# Reading a nanobody interface on a Corynebacterium kutscheri dehydrogenase

The starting design is a 119-residue nanobody (VHH), set against a dehydrogenase from Corynebacterium kutscheri. All structures and binding effects here come from prediction, not from laboratory measurement.

Target sequence: MSLTAAQVIENRRATRKYKDQDISDDVLQRVLDLTCAAPSAFNAQRADVVAVRDQNIKDAIFAASGQQQHKNAPVVLVFLARTDVPDDLETILPAERATWVGQFFATLDAASLRETAIKDAMILGSFSLIAAASEGLATSPTTGYDAEAVRNAIGAPENRAVAFVVALGYPDENPAHPGRQADRQIINHY

Starting nanobody: QVQLQESGGGLVQAGGSLRLSCAASGIDADIILMAWYRQTPGKQRERIAIINFLGNAKYVDSVKGRFTISRDDAKNTMYLQMNSLIPEDTAVYYCNLTSDKDYKSSEFWGRGTQVTVSS

The two are predicted to dock like this:
């Protein structure tokens, strides 16, 4: 009997120590497929995920983050946000809709265009945490790093921003739940 | 049935101002983009201003700083404030609206209003 979505969400922990056990291509593919089921504004799909197995690239990500799990994990996921107006909408959306969505993005200033792409990439990255947990994997989400160095380590072009980095592996620790404040839930008024 | 009604056109002396309005009725969808176009005889219709549902606007260089597009979503109405008018602004002005409902996009045009700027 598989876990429910609620069980996966409640059981997930930030985990920084992993077994010396590789993640199979089939498991990784299932995680990536579930990750990429995430919604995006207009379904414009402005976010990408780069799955890193190469040790030299993981070492470079570690150099940018100072986080040991980035060099020790079998896989590191890097989530990218496309910060300019997309040029591939006609391959994703019906032609008339692709025209309108492109025109909409062109009316945004640079800060808003970037912010909306990062929001989409964070949704994609959040789905990866749940997708990994549904496959028995643990994750370590990170937003603190030298983003330019991470972008260079994976060879991403300048019109991509690094929104999120996730280390991924079979857990070799059992962290306690860190607690959640009850006052983060507000109804009607702040 | 969606209908767009322009108003506010007419004759004005150079250096003057006009305010165009475009009232939309019959809309049962989200209005994504609103725009003003203009057309002089013998030339293709030119988009001069566009505004999205967040209020961000873009202009062609020839009107930037002189024209201001705005929208009032409570009235489903778009405006074009035209200041410091010059004879080259003489044209038929059309409002344009893009809507989206259930992932189906539609574009609508007004019938146009004449603006004439005398020297």
């Amino acid at each position: 009997m598989s876990l429910t979505a609620a069980q996966v969400i409640e059981n997930r922990r930030a985990t920084r120590k992993y077994k010396d056990q590789d993640i199979s291509d089939d498991v990784l593919q299932r995680v990536l497929d579930l990750t990429c089921a995430a919604p995006s504004a207009f379904n414009a799909q402005r976010a990408d995920v780069v799955a890193v197995r190469d040790q030299n690239i993981k070492d470079a990500i570690f150099a940018a983050s100072g986080q040991q799990q980035h060099k020790n994990a079998p896989v590191v996921l890097v989530f990218l946000a496309r910060t300019d107006v997309p040029d591939d909408l006609e391959t994703i959306l019906p032609a008339e809709r692709a025209t309108w969505v492109g025109q909409f993005f062109a009316t945004l200033d640079a800060a808003s265009l970037r912010e909306t792409a990062i929001k989409d990439a964070m949704i994609l990255g959040s789905f990866s945490l749940i997708a990994a947990a549904s496959e028995g994997l643990a994750t370590s989400p990170t937003t603190g790093y030298d983003a330019e160095a991470v972008r260079n380590a994976i060879g991403a072009p300048e019109n991509r921003a690094v929104a999120f980095v996730v280390a991924l592996g079979y857990p070799d620790e059992n962290p306690a739940h860190p607690g959640r404040q009850a006052d983060r839930q507000i109804i009607n008024h702040y | 049935q969606v209908q767009l009604q322009e108003s506010g056109g007419g004759l004005v002396q150079a250096g003057g101002s006009l305010r165009l309005s475009c009232a939309a009725s019959g809309i049962d969808a989200d209005i994504i983009l609103m725009a003003w176009y203009r057309q002089t005889p013998g030339k293709q219709r030119e988009r001069i201003a566009i505004i999205n549902f967040l209020g961000n606007a873009k202009y062609v260089d020839s009107v930037k700083g002189r024209f201001t597009i705005s929208r009032d979503d409570a009235k489903n109405t778009m405006y074009l404030q035209m200041n410091s008018l010059i004879p080259e602004d003489t044209a038929v002005y059309y409002c344009n609206l893009t809507s989206d409902k259930d992932y189906k996009s539609s574009e609508f045009w007004g019938r146009g209003t004449q603006v004439t700027v005398s020297s």

Numbering is sequential along each chain, not by an antibody scheme. The nanobody sits on a helical stretch of the target. In CDR1, its Leu33 lies against target Trp100, Gln103 and Phe104. In CDR2, Asn52 and Phe53 meet target Phe104, while Ile50, Asn52 and Lys58 meet target Thr107. In CDR3, Thr98 and Ser105 touch target Trp100, and Asp100 and Tyr103 engage target Arg97. Every swap below is in the binder.

## Round 1

Q: Leu54 in CDR2 grazes target Phe104 and Leu108, and Ser106 in CDR3 has no stable contact. Does the p.Leu54Ile, p.Ser106Tyr variant bind more tightly than the starting design?

A: No; predicted binding is weaker. No reliable pose emerges, so neither swap can be singled out.

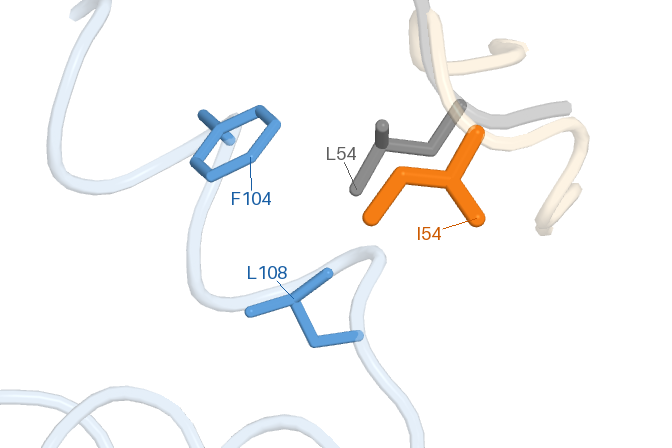
Swap p.Leu54Ile beside Phe104 and Leu108, with the old side chain gray, the new one orange and target residues blue. These views use one predicted model apiece and draw its polar contacts as dashes; some don't hold up in repeat predictions, and the text doesn't count them.

## Round 2

Q: Binder Asp100 forms a salt bridge with target Arg97. Is a colleague right that p.Asp100Ser binds more poorly than the starting design?

A: Yes, predicted binding is far weaker, with no dependable pose. Serine is short and uncharged, so losing the charge pair is the likely cause.

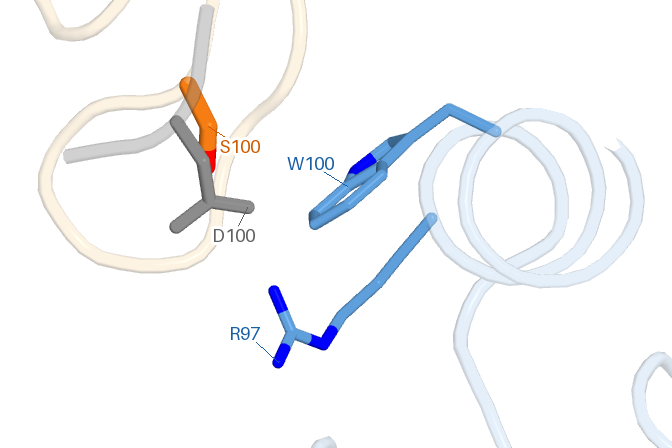
Swap p.Asp100Ser with target Arg97 and Trp100.

## Round 3

Q: Binder Ile50 rests on target Thr107, Phe53 rests on target Phe104, and Ser106 has no regular partner. Is p.Ile50Leu with p.Phe53Met and p.Ser106Arg an improvement on the starting design?

A: No, it is a large predicted step backward, and the placement is uncertain. Losing a ring beside target Phe104 may contribute, but the three swaps cannot be separated.

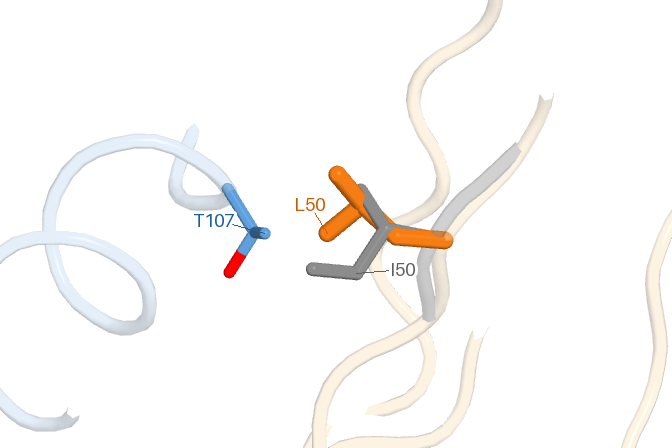
Swap p.Ile50Leu, overlaid on the earlier pose, with target Thr107.

## Round 4

Q: Binder Leu33 touches target Trp100, Gln103 and Phe104. Does p.Leu33Thr improve, impair or maintain binding relative to the starting design?

A: It likely impairs it severely, and no convincing pose is predicted. Threonine is shorter and more polar, and probably cannot fill this largely aromatic patch.

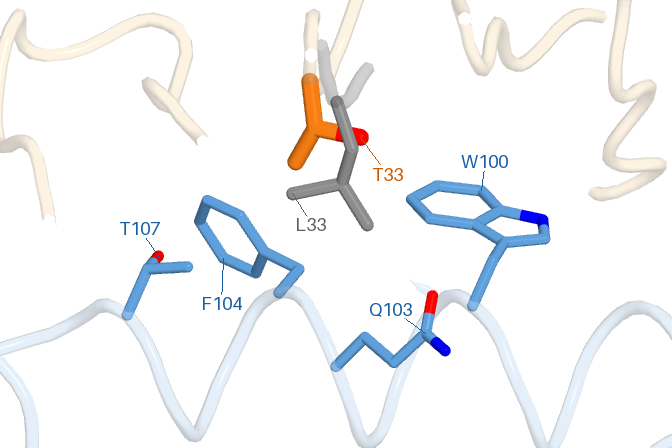
Swap p.Leu33Thr with target Trp100, Gln103, Phe104 and Thr107.

## Round 5

Q: Binder Asn52 touches target Phe104 and Thr107, hydrogen-bonding to the latter, and Ser105 touches target Trp100. Could you say whether p.Asn52Ser with p.Ser105Ala is favourable?

A: Yes, it is predicted to be favourable, and both swaps carry forward. Ser52 keeps only target Phe104, Ala105 lies against target Glu96, and Ile50 leaves target Thr107. Binder Asp100 gains a hydrogen bond to target Trp100. Smaller side chains may let the loops settle differently, outweighing the lost bond.

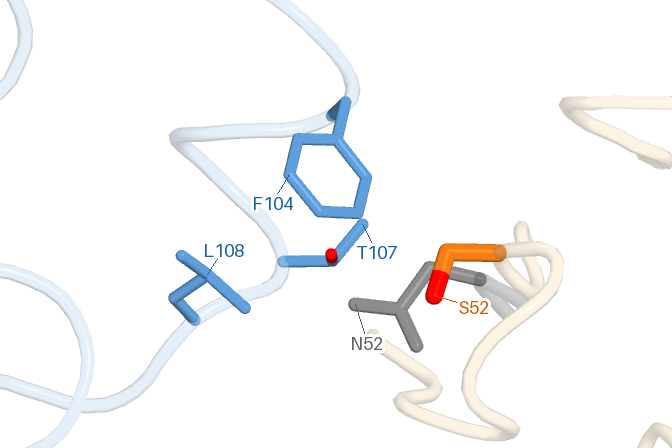
Swap p.Asn52Ser with target Phe104, Thr107 and Leu108.

## Round 6

Q: Binder Ile32 now touches target Trp100, Leu33 meets target Trp100, Gln103 and Phe104, and Tyr103 lies on target Arg97. Do p.Ile32Leu, p.Leu33Met and p.Tyr103Phe together give tighter binding than the best design so far?

A: Yes, predicted binding is tighter, and all three are kept. Leu32 and Met33 retain the same partners, Phe103 only brushes target Arg97, and Ile50 picks up target Gln103. Flexible methionine may fit the aromatic patch well, though no swap earns the credit alone.

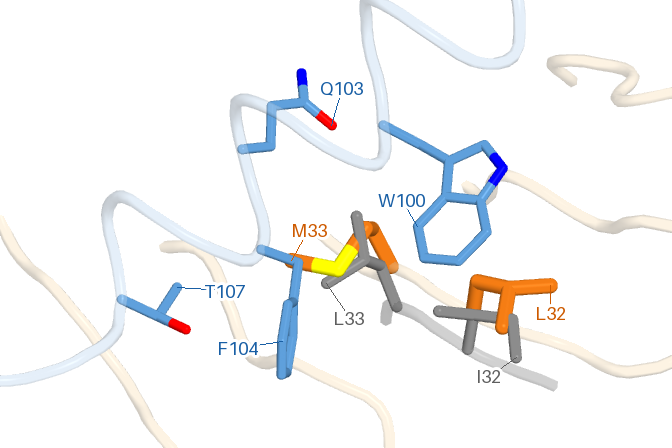
Swaps p.Leu33Met and p.Ile32Leu with target Trp100, Gln103, Phe104 and Thr107.

## Round 7

Q: Binder Asp100 pairs with target Arg97 and hydrogen-bonds to target Trp100. Is it true that p.Asp100Tyr binds more poorly than the best design so far?

A: Yes, far more poorly in the prediction, which finds no trustworthy pose. Both small serine and large tyrosine fare badly here, suggesting that the carboxylate matters more than size.

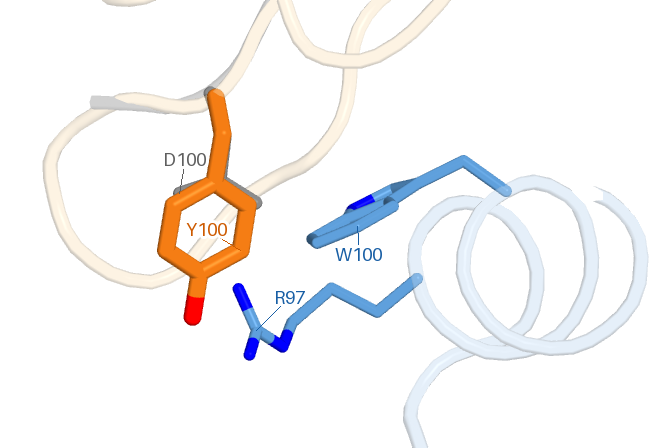
Swap p.Asp100Tyr, overlaid on the earlier pose, with target Arg97 and Trp100.

## Round 8

Q: Asn56 in CDR2 touches target Thr107, and binder Phe103 skims target Arg97. Is p.Asn56Trp with p.Phe103Leu an improvement on the best design so far?

A: No, it is predicted to be on par, and neither swap is kept. Trp56 reaches target Asp109 as well as Thr107, while Leu103 still only skims Arg97. Both positions seem peripheral enough to tolerate change.

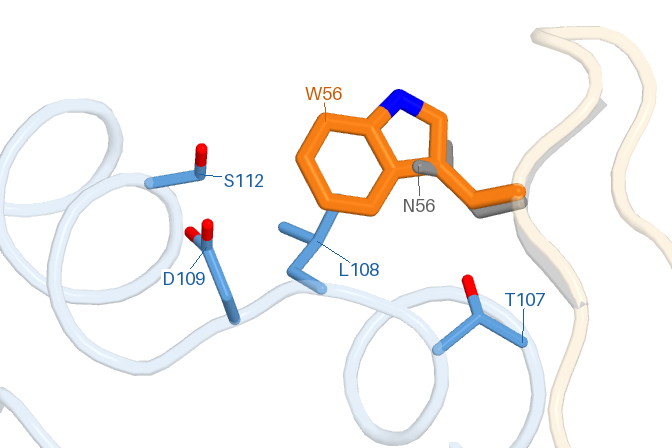
Swap p.Asn56Trp with target Thr107, Leu108, Asp109 and Ser112.

## Round 9

Q: Binder Phe53 and Leu54 lie against target Phe104, and Thr98 against target Trp100. Do p.Phe53Tyr, p.Leu54Tyr and p.Thr98Val improve, impair or maintain binding?

A: They likely impair it greatly, leaving no well-defined predicted pose. Two tyrosines might crowd target Phe104, or the Thr98 hydroxyl might be missed; the cause is unresolved.

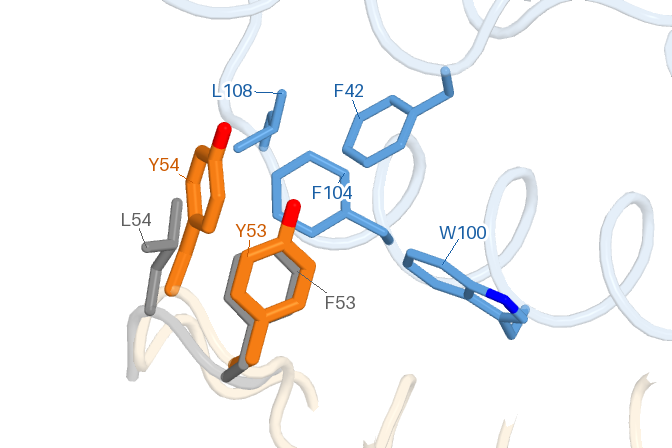
Swaps p.Leu54Tyr and p.Phe53Tyr, overlaid on the earlier pose, with target Phe42, Trp100, Phe104 and Leu108.

## Round 10

Q: Binder Ile50 touches target Gln103, Phe53 touches target Phe104, and Asp100 bonds with target Arg97 and Trp100. Would you call p.Ile50Asn, p.Phe53Trp and p.Asp100Tyr a favourable set?

A: No, it is predicted to be strongly unfavourable, with no settled pose. Since p.Asp100Tyr is very damaging alone, little can be learned about the other two.

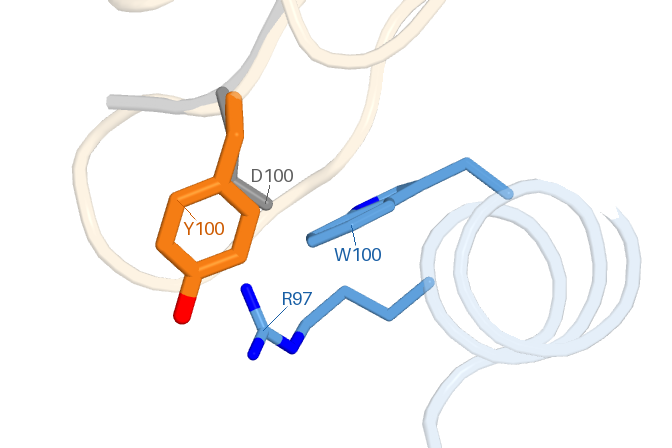
Swap p.Asp100Tyr, overlaid on the earlier pose, with target Arg97 and Trp100.

## Round 11

Q: Binder Leu32 rests on target Trp100. Does p.Leu32Lys bind more tightly than the best design so far?

A: Yes, it is predicted to bind more tightly, and it carries forward. Lys32 touches the same residue, so the contacts do not explain the gain. Its carbon chain may cover the ring while its charged tip stays in water.

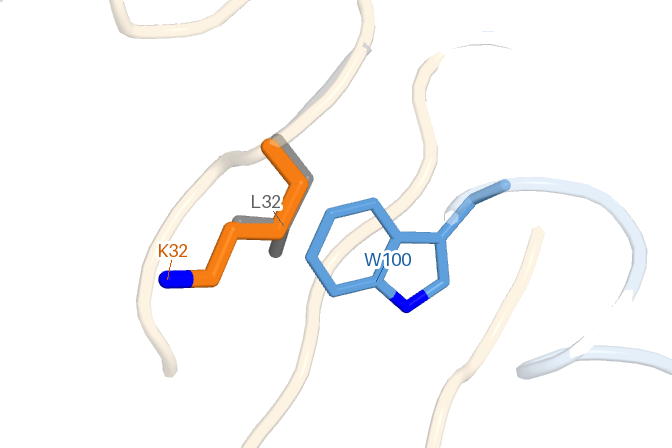
Swap p.Leu32Lys with target Trp100.

## Round 12

Q: Binder Ser52 touches target Phe104. A colleague expects p.Ser52Pro to bind more poorly than the best design so far. Do you agree?

A: Yes, predicted binding is much weaker. Pro52 adds target Thr107 and Phe53 reaches target Phe42, but Leu54 loses target Phe104 and Asn56 loses Thr107. Rigid proline probably reshapes CDR2 at its neighbours' expense.

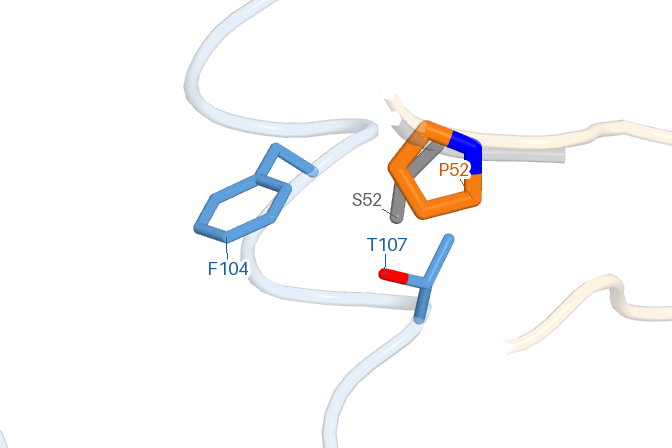
Swap p.Ser52Pro with target Phe104 and Thr107.

## Round 13

Q: Binder Lys32 lies on target Trp100, and Ser52 on target Phe104. Is p.Lys32Arg with p.Ser52Thr an improvement on the best design so far?

A: No, it is a predicted step backward. Arg32 keeps target Trp100, while Thr52 adds target Thr107 and Asn56 loses it. The echo of proline hints that position 52 has little spare room, although arginine may share the blame.

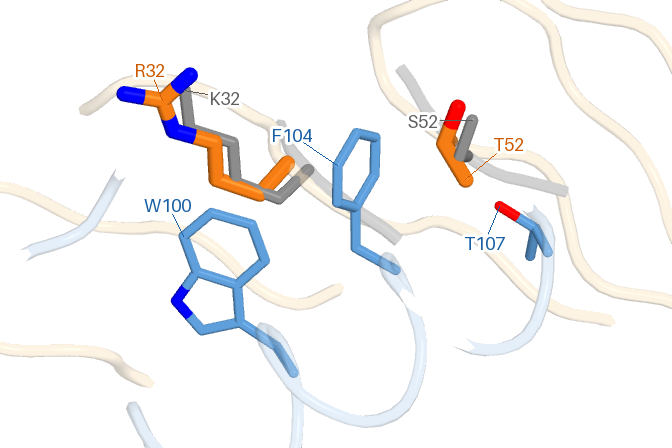
Swaps p.Ser52Thr and p.Lys32Arg with target Trp100, Phe104 and Thr107.

## Round 14

Q: Binder Phe53 now touches target Trp100 and Phe104, and binder Phe103 grazes target Arg97. Do p.Phe53Tyr and p.Phe103Tyr improve, impair or maintain binding?

A: They likely maintain it, and the best design so far stands. Tyr53 keeps target Phe104 but loses Trp100, while Tyr103 sits more fully on target Arg97. These changes may offset each other. Tyr53 alone thus seems unlikely to explain round 9.

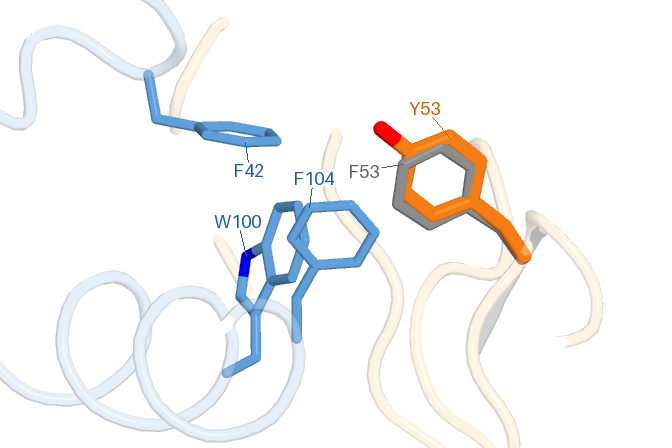
Swap p.Phe53Tyr with target Phe42, Trp100 and Phe104.

## Round 15

Q: Binder Asn56 touches target Thr107, Asp100 holds target Arg97 and Trp100, and Ala105 meets target Glu96 and Arg97. Could you say whether p.Asn56Gln, p.Asp100Val and p.Ala105His are favourable together?

A: No, they are predicted to be highly unfavourable. Gln56 touches target Leu108 and hydrogen-bonds to Ser112 and the Asp109 backbone. His105 meets target Glu96 and Trp100, while Val100 merely leans on that tryptophan. Other contacts shuffle, with Lys32 and Ile50 losing their partners. The new bonds probably cannot repay the missing salt bridge, though that loss is not isolated here.

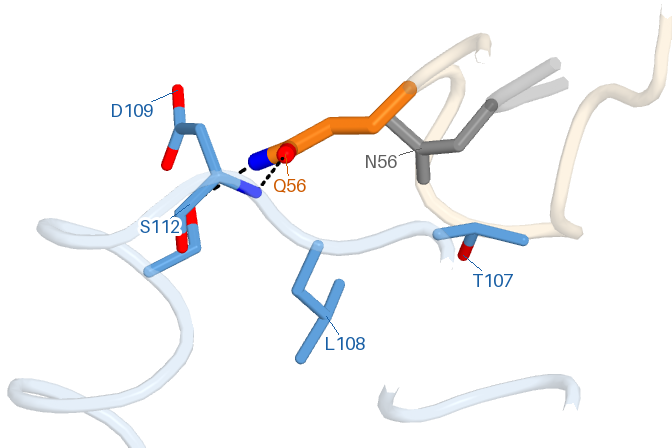
Swap p.Asn56Gln with target Thr107, Leu108, Asp109 and Ser112.

## Round 16

Q: Binder Phe53 lies against target Trp100 and Phe104. Does p.Phe53Ile bind more tightly than the best design so far?

A: No; predicted binding is weaker. Ile53 loses target Trp100 and scarcely reaches Phe104. Being hydrophobic seems insufficient without the reach and flat face of a ring.

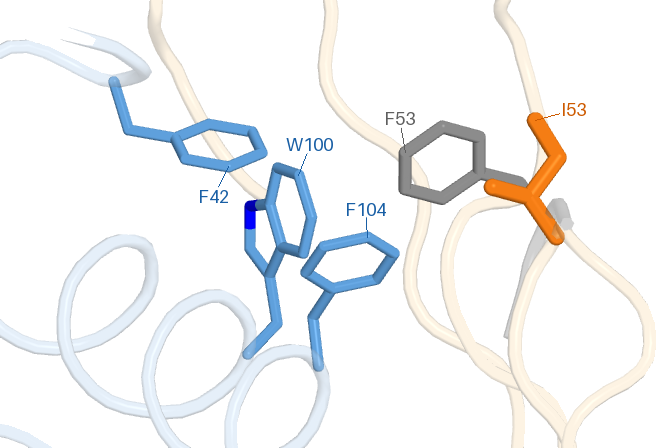
Swap p.Phe53Ile with target Phe42, Trp100 and Phe104.

## Round 17

Q: Binder Ile50 touches target Gln103, and Leu54 touches target Phe104. Is a colleague right that p.Ile50Arg with p.Leu54Phe binds more poorly than the best design so far?

A: Yes, predicted binding is far weaker, and no credible pose appears. Both replacements are bulkier and one adds charge, so either could disturb the fit.

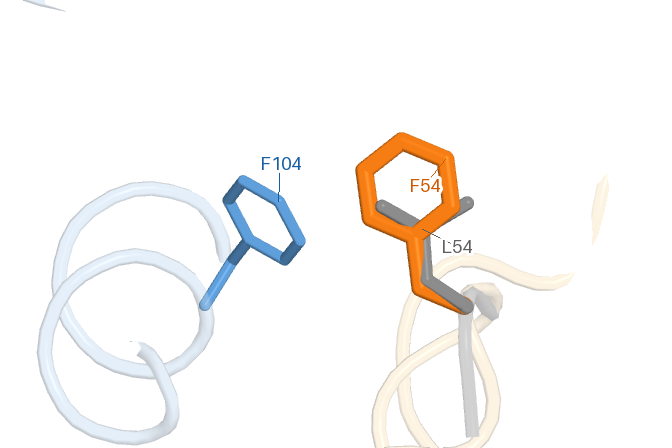
Swap p.Leu54Phe, overlaid on the earlier pose, with target Phe104.

## What this target wants

The best design overall comes from round 11. It carries p.Ile32Lys, p.Leu33Met, p.Asn52Ser, p.Tyr103Phe and p.Ser105Ala, and is predicted to bind far better than the start, with a confidently modelled interface.

Final nanobody: QVQLQESGGGLVQAGGSLRLSCAASGIDADIKMMAWYRQTPGKQRERIAIISFLGNAKYVDSVKGRFTISRDDAKNTMYLQMNSLIPEDTAVYYCNLTSDKDFKASEFWGRGTQVTVSS

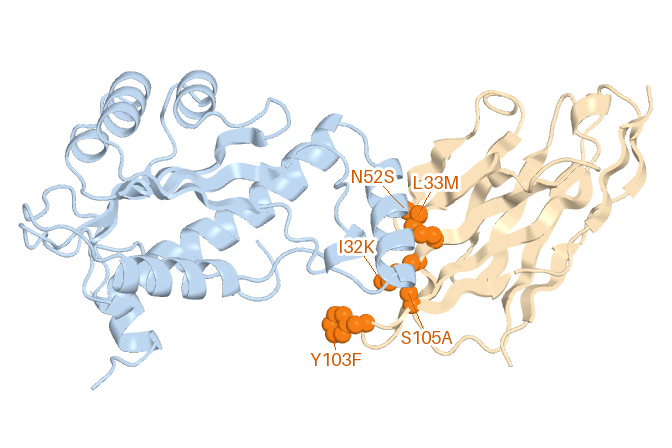
The whole final complex, target pale blue and binder pale orange, with side chains that differ from the start as orange spheres.

The predictions favor a binder that covers the target's Trp100 and Phe104 and anchors an aspartate, at binder position 100, to the target's Arg97 and Trp100. Around the two rings, they favor methionine or leucine at binder position 33, lysine at 32, small serine at 52 and phenylalanine at 53, where tyrosine also appears tolerable.

Binder Ile50, Leu54 and Thr98 seem worth keeping, and so does Ala105, although each is changed only alongside other swaps. Binder positions 56 and 103 look more permissive.

The predictions argue against removing the charge at binder position 100, a short polar residue at 33, proline at 52 and isoleucine at 53. They also give little reward for extra contacts at the rim, especially when those at the centre are lost.